Side-chain changes in a minibinder against a Photobacterium leiognathi YdbL family protein

The target is a YdbL family protein from Photobacterium leiognathi, possibly a single domain of it.

Target sequence: MALTLQQAKQQGLIGEANTGYVASVQSEPTAQVKQLVDDTNQKRKLGYQQISQQNNMSIEEVTALGRAKAKQKTLPGYYFQTKTGEWIKK

Starting minibinder: DEEEDEEDEEDEEDEDKLVTLKLQALQRVPRVKTPEEIEEIAEEYEAKPKNPAEKRALKAFIRALAGKPPDQLNAFLDFLFGIVDDDPEEEEQ

This is the structural model for those sequences.
Amino acid sequence: MALTLQQAKQQGLIGEANTGYVASVQSEPTAQVKQLVDDTNQKRKLGYQQISQQNNMSIEEVTALGRAKAKQKTLPGYYFQTKTGEWIKK
Amino acid sequence: DEEEDEEDEEDEEDEDKLVTLKLQALQRVPRVKTPEEIEEIAEEYEAKPKNPAEKRALKAFIRALAGKPPDQLNAFLDFLFGIVDDDPEEEEQ
Repeated sequence: MALTLQQAKQQGLIGEANTGYVASVQSEPTAQVKQLVDDTNQKRKLGYQQISQQNNMSIEEVTALGRAKAKQKTLPGYYFQTKTGEWIKK
Repeated sequence: DEEEDEEDEEDEEDEDKLVTLKLQALQRVPRVKTPEEIEEIAEEYEAKPKNPAEKRALKAFIRALAGKPPDQLNAFLDFLFGIVDDDPEEEEQ
């Protein structure tokens, strides 16, 4: 079974970081989890940059909107990171 | 009972609260297509934050949406709503 982002979040391996990106919740992620984090964040970064340019918004403002949306959509039982860096299971 | 108490107590009042209001307003913009309707949303949301600088920022943000081509605005919203790549929110329609 291939590991998807949804499955990694469901298993508590990846969560929504306080940066507007995903990150490994565990200190020792597998190579598969690391790659999934990198792939997801590269797509997010490009999307943030495109939205910032298209809408004449700072990259920081766009990323903050993404952070807020990701936290809002985080389901019960999934992880998000607090502003102080703690991982909390919702 | 989780509406605002824990958010106020846990998160800073700075950008997280303002950003949340912007996100809420953005979710409403695709339902309206005229600048007049967007201005009504801007006035409604201006009343929500208490800080005058946040009122101005929120109103300016919403008004800027009025000048955007619909395709550009929809791409913005599509990106934001798809940023979490999971499907647990899929429910019967």

Every structure here is a prediction, and every effect on binding is judged from those predictions rather than measured.

1. K22→D with F79→Y is predicted to destabilize the complex severely. In the starting design, the first reference, binder K22 forms a salt bridge with target E61, and F79 lies against target G47, Y48 and I51. Aspartate could repel E61, and tyrosine's hydroxyl may suit that nonpolar surface poorly, but the variant yields no reliable pose in which to check either idea.

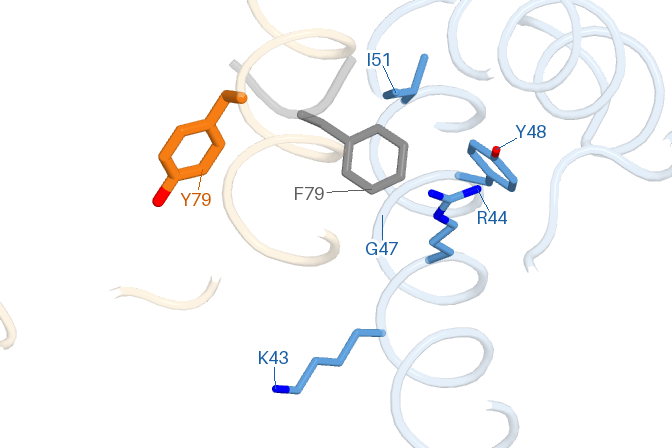
F79→Y near target G47, Y48 and I51, with the old side chain gray, the new one orange and target residues blue. Throughout, dashed lines are the polar contacts of just the one model drawn; the text counts only contacts that most of the models share.

2. L23→W with L80→I leaves predicted binding about the same. Tryptophan keeps the leucine's contacts with target A68 and K69 and adds a hydrogen bond to target Q72. I80 meets target I51 and L65, whereas L80 only grazed the surface. Binder K68, however, loses its hydrogen bond to the backbone of target N55, so gains and losses may cancel. The reference stands.

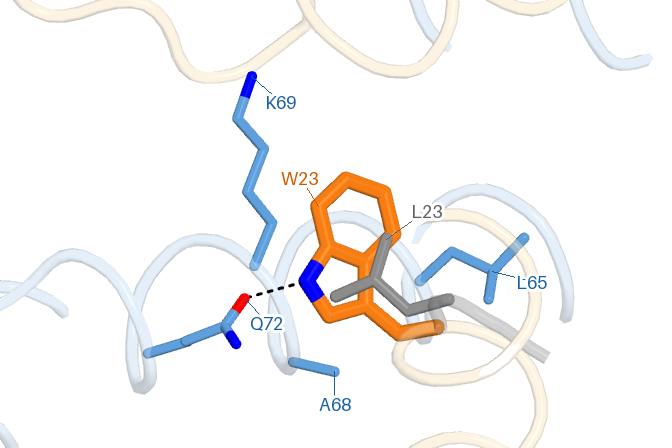
L23→W beside target A68, K69 and Q72.

3. The calculation disfavors F76→H, F79→Y and I83→V together. Histidine keeps target I51 and hydrogen-bonds to Q54, but gives up the phenylalanine's contacts with M57 and L65. Binder Y79 and V83 find no lasting partner, although I83 had reached target R44, Y48, G66 and K69. The pose shifts, plausibly because so much nonpolar packing along the binder's fifth helix is lost at once.

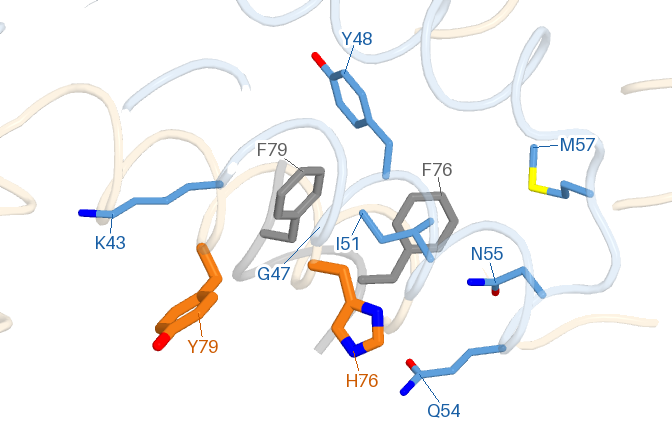
F76→H and F79→Y near target Y48, I51, Q54 and M57.

4. For F61→L with F76→S, the predicted effect is strongly negative. Both binder phenylalanines rest against target M57 and L65 in the reference, and F76 also reaches I51. Smaller side chains, especially polar serine, probably leave this hydrophobic patch poorly covered. No dependable pose emerges, and the two changes cannot be separated.

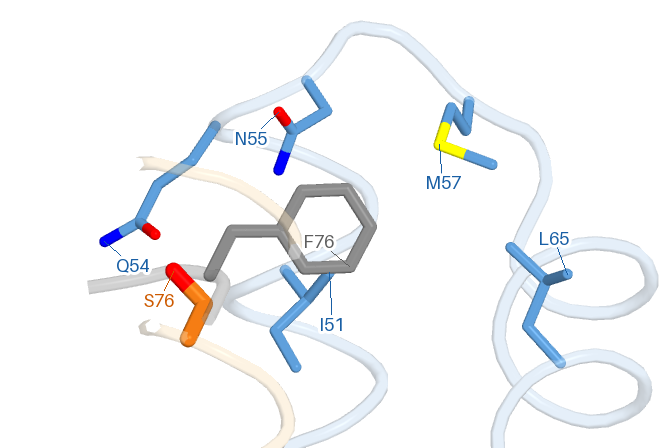
F76→S near target I51, M57 and L65.

5. D16→R makes little difference to predicted binding. The aspartate's salt bridge with target R67 and its contact with K83 disappear, and arginine finds no regular partner. Neighboring binder E15 takes over the bridge to R67, which may explain why the charge reversal is tolerated. The reference keeps D16.

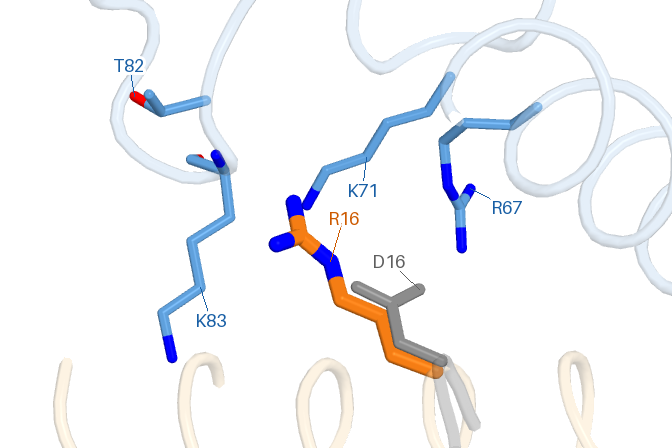
D16→R near target R67 and K83.

6. F79→K with E91→I is predicted to strengthen binding, and the variant becomes the reference. Where the ring lay against target G47, Y48 and I51, lysine keeps I51 and hydrogen-bonds to Q54, a combination suited to its long hydrocarbon stem and polar tip. The pose shifts, bringing binder L80 onto target I51 and binder I83 onto G47. Position 91 has no persistent contact before or after, so K79 is the likelier cause, though it is not isolated.

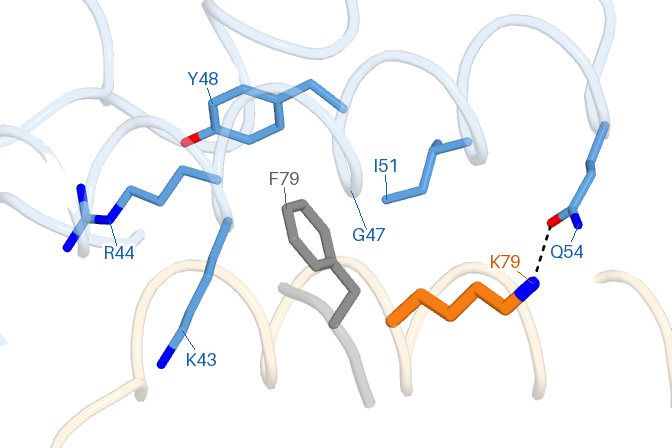
F79→K among target G47, Y48, I51 and Q54.

7. V19→T with R31→A is predicted to weaken binding. Threonine, close to valine in shape but more polar, retains the contacts with target A64 and L65. Binder position 31 stays clear of the target as either residue. The contacts do not explain the decline, and neither change is kept.

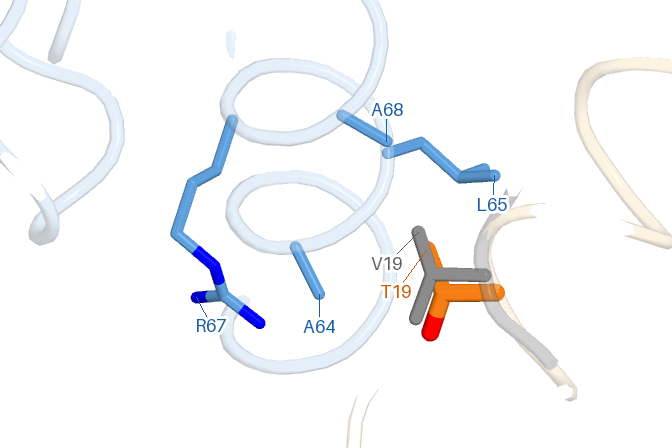
V19→T beside target A64 and L65.

8. The calculation is essentially indifferent to E15→K with E89→M. Binder E15 loses its contact with target K71 on becoming lysine, and methionine drops the faint contact E89 made with target Q6. Both interactions appear dispensable here, and the reference is unchanged.

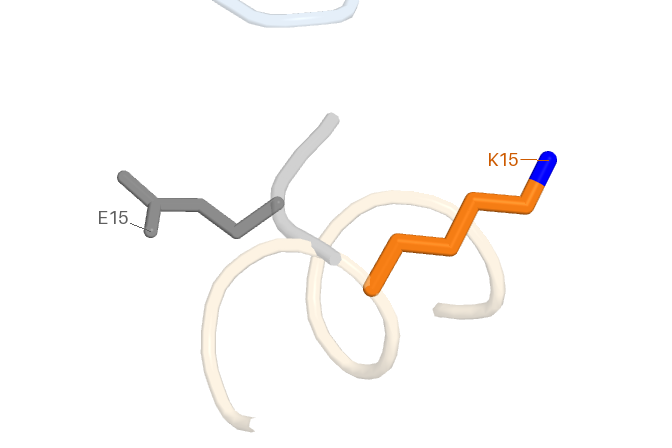
E15→K, with the old binder laid onto the new pose and no target residue close enough to draw.

9. L80→I, V84→L and D85→A together are heavily disfavored by the calculation. I80 keeps target I51 but exchanges L65 for K69. L84 retains the valine's contacts with target R44, G66, K69 and A70 and adds a backbone hydrogen bond to K73, while alanine removes the salt bridge from binder D85 to K73. Since L80→I was tolerated in variant 2, suspicion falls on the extra bulk at 84 or the loss of a polar group at 85.

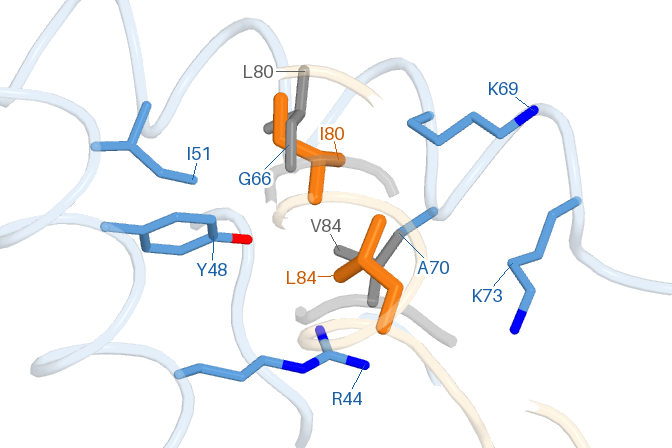
V84→L and L80→I near target R44, I51, K69 and K73.

10. E15→V with D87→E is predicted to weaken binding greatly. Valine contacts target A68 instead of the glutamate's K71, and E87 loses the aspartate's contact with target Q6. The pose shifts. Valine is a poor helix former and might disturb the binder's second helix, but these modest contact differences do not account for so large an effect.

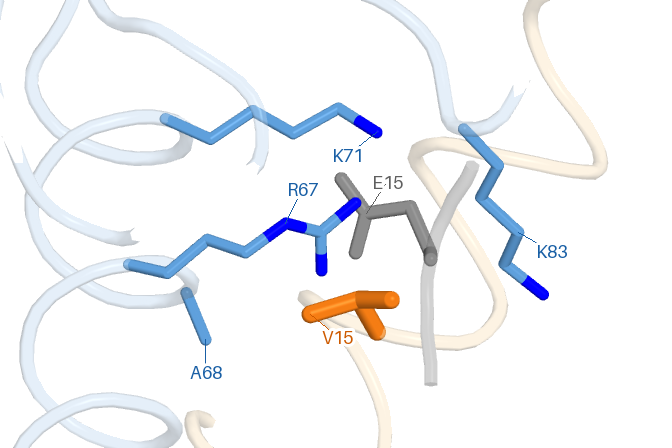
E15→V near target R67, A68 and K71.

11. The predicted effect of V19→T, A64→R and F81→D is positive, and all three enter the reference. T19 keeps the contacts with target A64 and L65. Binder R64 reaches target E61 to form a salt bridge that alanine could not make. F81 merely leaned against target K69, whereas D81 keeps that contact and forms salt bridges with both K69 and K73. Because V19→T also appeared in the disfavored variant 7, the new charge pairs are the more plausible source of the gain.

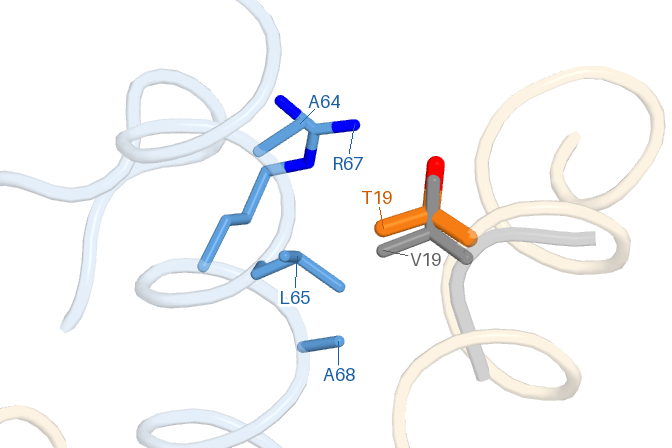
V19→T next to target A64, L65 and A68.

12. Q93→H has no appreciable predicted effect. Neither glutamine nor histidine at the binder's last position holds a contact with the target, so the reference retains Q93.

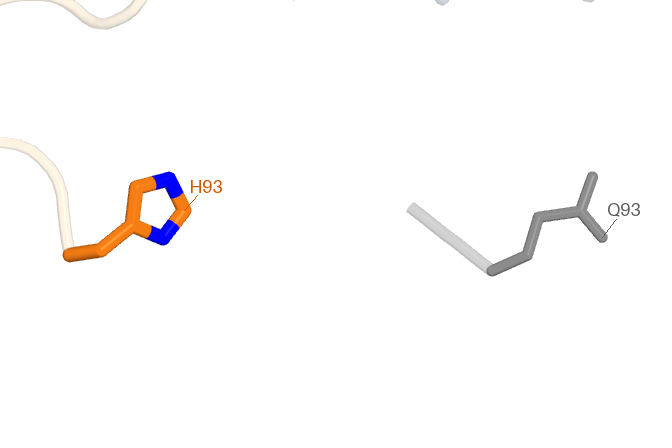
Q93→H, shown with the old binder overlaid on the new pose and no target residue near enough to include.

13. With D81→E and I91→L, the complex is predicted to be about as stable as before. The longer glutamate touches target K69 and K73 but keeps only the K73 salt bridge, while position 91 stays off the target. Either acid seems adequate beside these lysines, and the reference stays as it is.

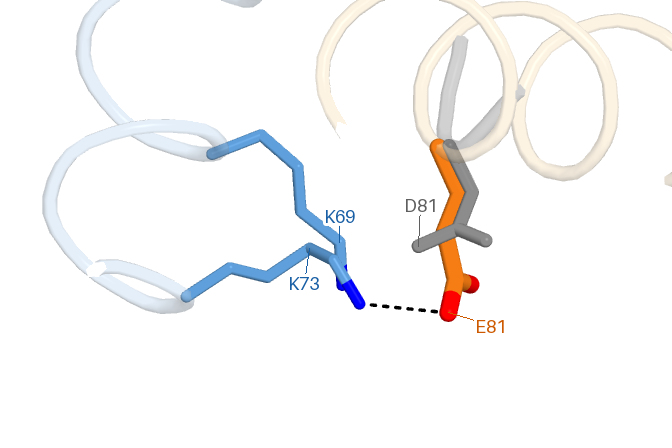
D81→E beside target K69 and K73.

14. V84→R with D86→Y is predicted to destabilize the complex. Arginine gives up the valine's contact with target G66 and brings a positive charge among target R44, K69 and K73, despite gaining a backbone hydrogen bond to R44. Tyrosine loses the salt bridge from binder D86 to target K9 and only brushes Q6. Both changes make the binder less complementary to a basic surface, so either could be responsible.

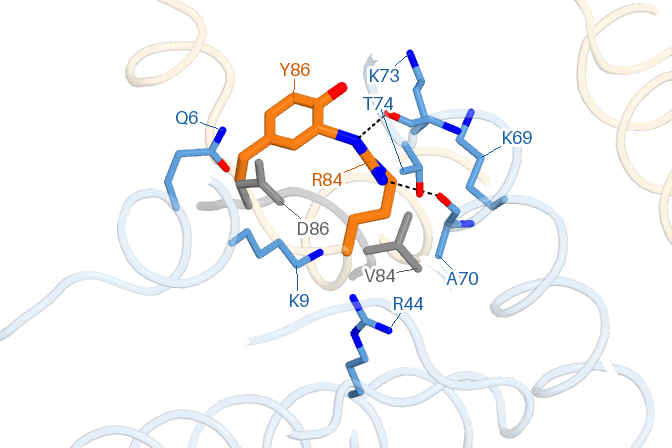
V84→R and D86→Y near target Q6, K9, R44, K69 and K73.

15. D85→T is favored by the calculation and joins the reference. By this stage binder D85 only skims target L5 and K73, and threonine likewise only skims Q6 and K73. The benefit appears indirect: binder D86 gains a salt bridge with target R44 and a contact with L5, and binder V84 gains a backbone hydrogen bond to R44, although D81 loses its bridge to target K69. Removing one charge from a run of aspartates may let this segment settle better.

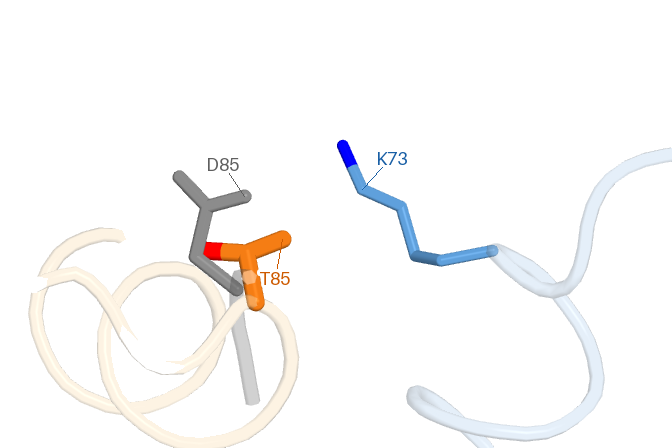
D85→T near target K73.

16. For E13→D, E15→Y and I83→N, the predicted effect is negative. The shorter D13 loses the hydrogen bond to the backbone of target K83, and Y15 drops the glutamate's marginal contacts. N83 still meets target R44, G47 and Y48 and hydrogen-bonds to the R44 backbone, but puts a polar amide where isoleucine offered hydrocarbon. Binder R64 also loses its bridge to target E61. Any of these could contribute.

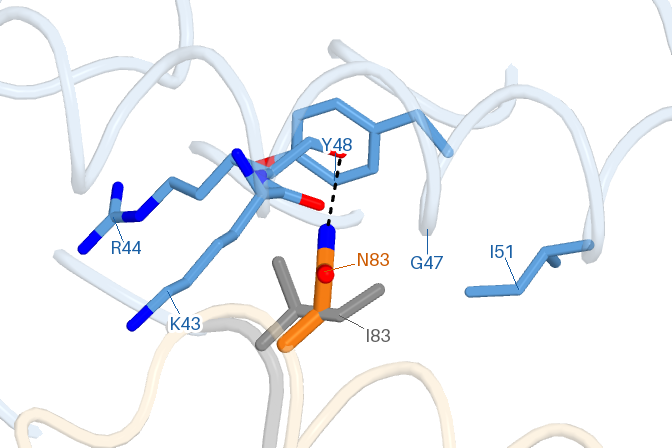
I83→N against target R44, G47 and Y48.

17. P88→F with E92→L is neutral in the calculation. Phenylalanine reaches target T40 and K43, which proline did not, while leucine loses the glutamate's slight contact with K43. Added packing from the binder's probably flexible tail seems to be worth little, and neither change is carried forward.

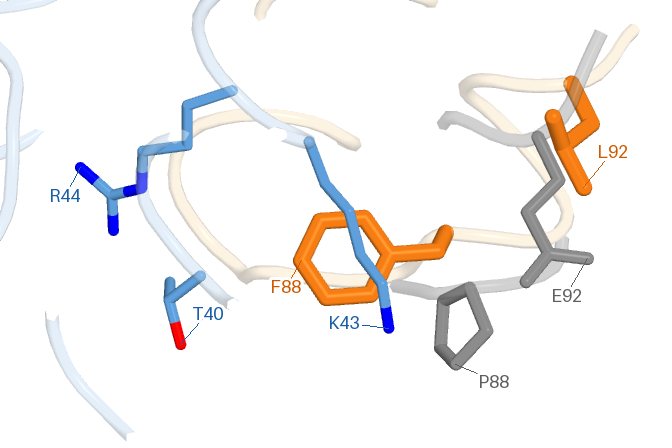
P88→F and E92→L near target T40, K43 and R44.

18. E12→A, D16→E and K79→F are predicted to destabilize the complex markedly. Binder position 12 has no stable contact either way, and binder E16 preserves the salt bridge with target R67. F79 returns to target G47, Y48 and I51, forfeiting the hydrogen bond that lysine makes to Q50 in this reference. The pose shifts, and binder L80 loses target Y48 and I51. Read with variant 6, this suggests that a ring at 79 keeps L80 from seating fully.

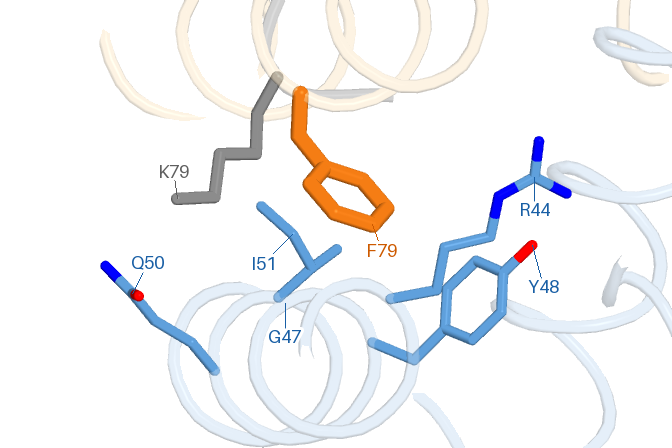
K79→F among target G47, Y48, Q50 and I51.

19. The calculation strongly disfavors L23→F with V84→N. Phenylalanine keeps target K69 but trades A68 for Q72. Asparagine replaces the valine's packing against target G66 with a hydrogen bond to that residue's backbone, and binder L80 also loses G66. Position 23 accepted the larger tryptophan in variant 2, so a polar group in the valine's snug site is the likelier problem.

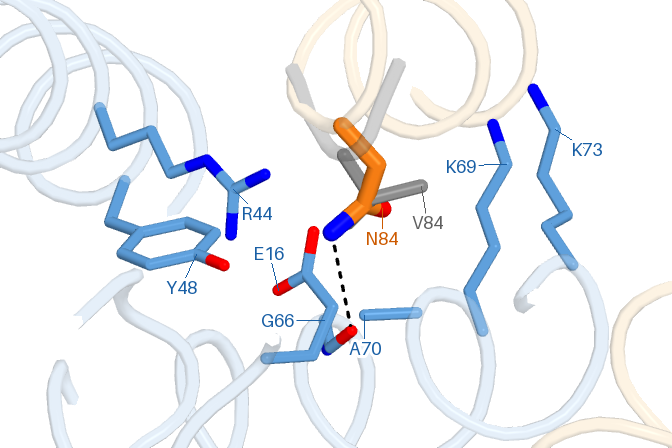
V84→N near target R44, G66, K69 and A70.

The best design overall is variant 15, which carries V19→T, A64→R, F79→K, F81→D, D85→T and E91→I and is predicted to bind far better than the starting design.

Final sequence: DEEEDEEDEEDEEDEDKLTTLKLQALQRVPRVKTPEEIEEIAEEYEAKPKNPAEKRALKAFIRRLAGKPPDQLNAFLDKLDGIVTDDPEEIEQ

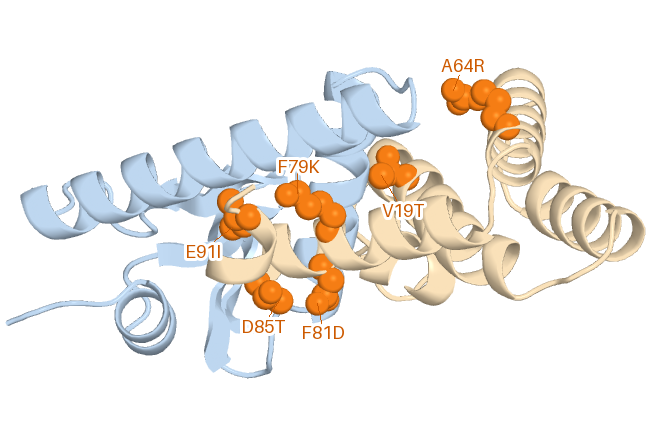
The final complex, with the target pale blue, the binder pale orange and side chains that differ from the start as orange spheres.

The predictions favor a hydrophobic core along the binder's fifth helix. F76 covers target I51 and M57, supported by binder F61; L80 sits against target Y48, I51, L65 and G66; I83 meets target R44, G47 and Y48; and a compact V84 fits by target G66, K69 and A70. Binder T19 and L23 extend the packing over target A64, L65, A68 and K69.

Around this core, the calculations favor matched charges: binder K22 and R64 for target E61, an acid at 16 or 15 for target R67, an acid at 81 for target K73, and D86 for target K9 and R44. Lysine appears preferable at binder position 79, and threonine is favored over aspartate at 85. Binder E13, K68 and Q72 add hydrogen bonds to the target backbone.

The predictions argue against small or polar replacements at binder positions 76 and 83, bulkier or polar ones at 84, and aromatic rings at 79, though these lessons come from combined changes. Changes from position 88 onward show little sign of mattering on their own.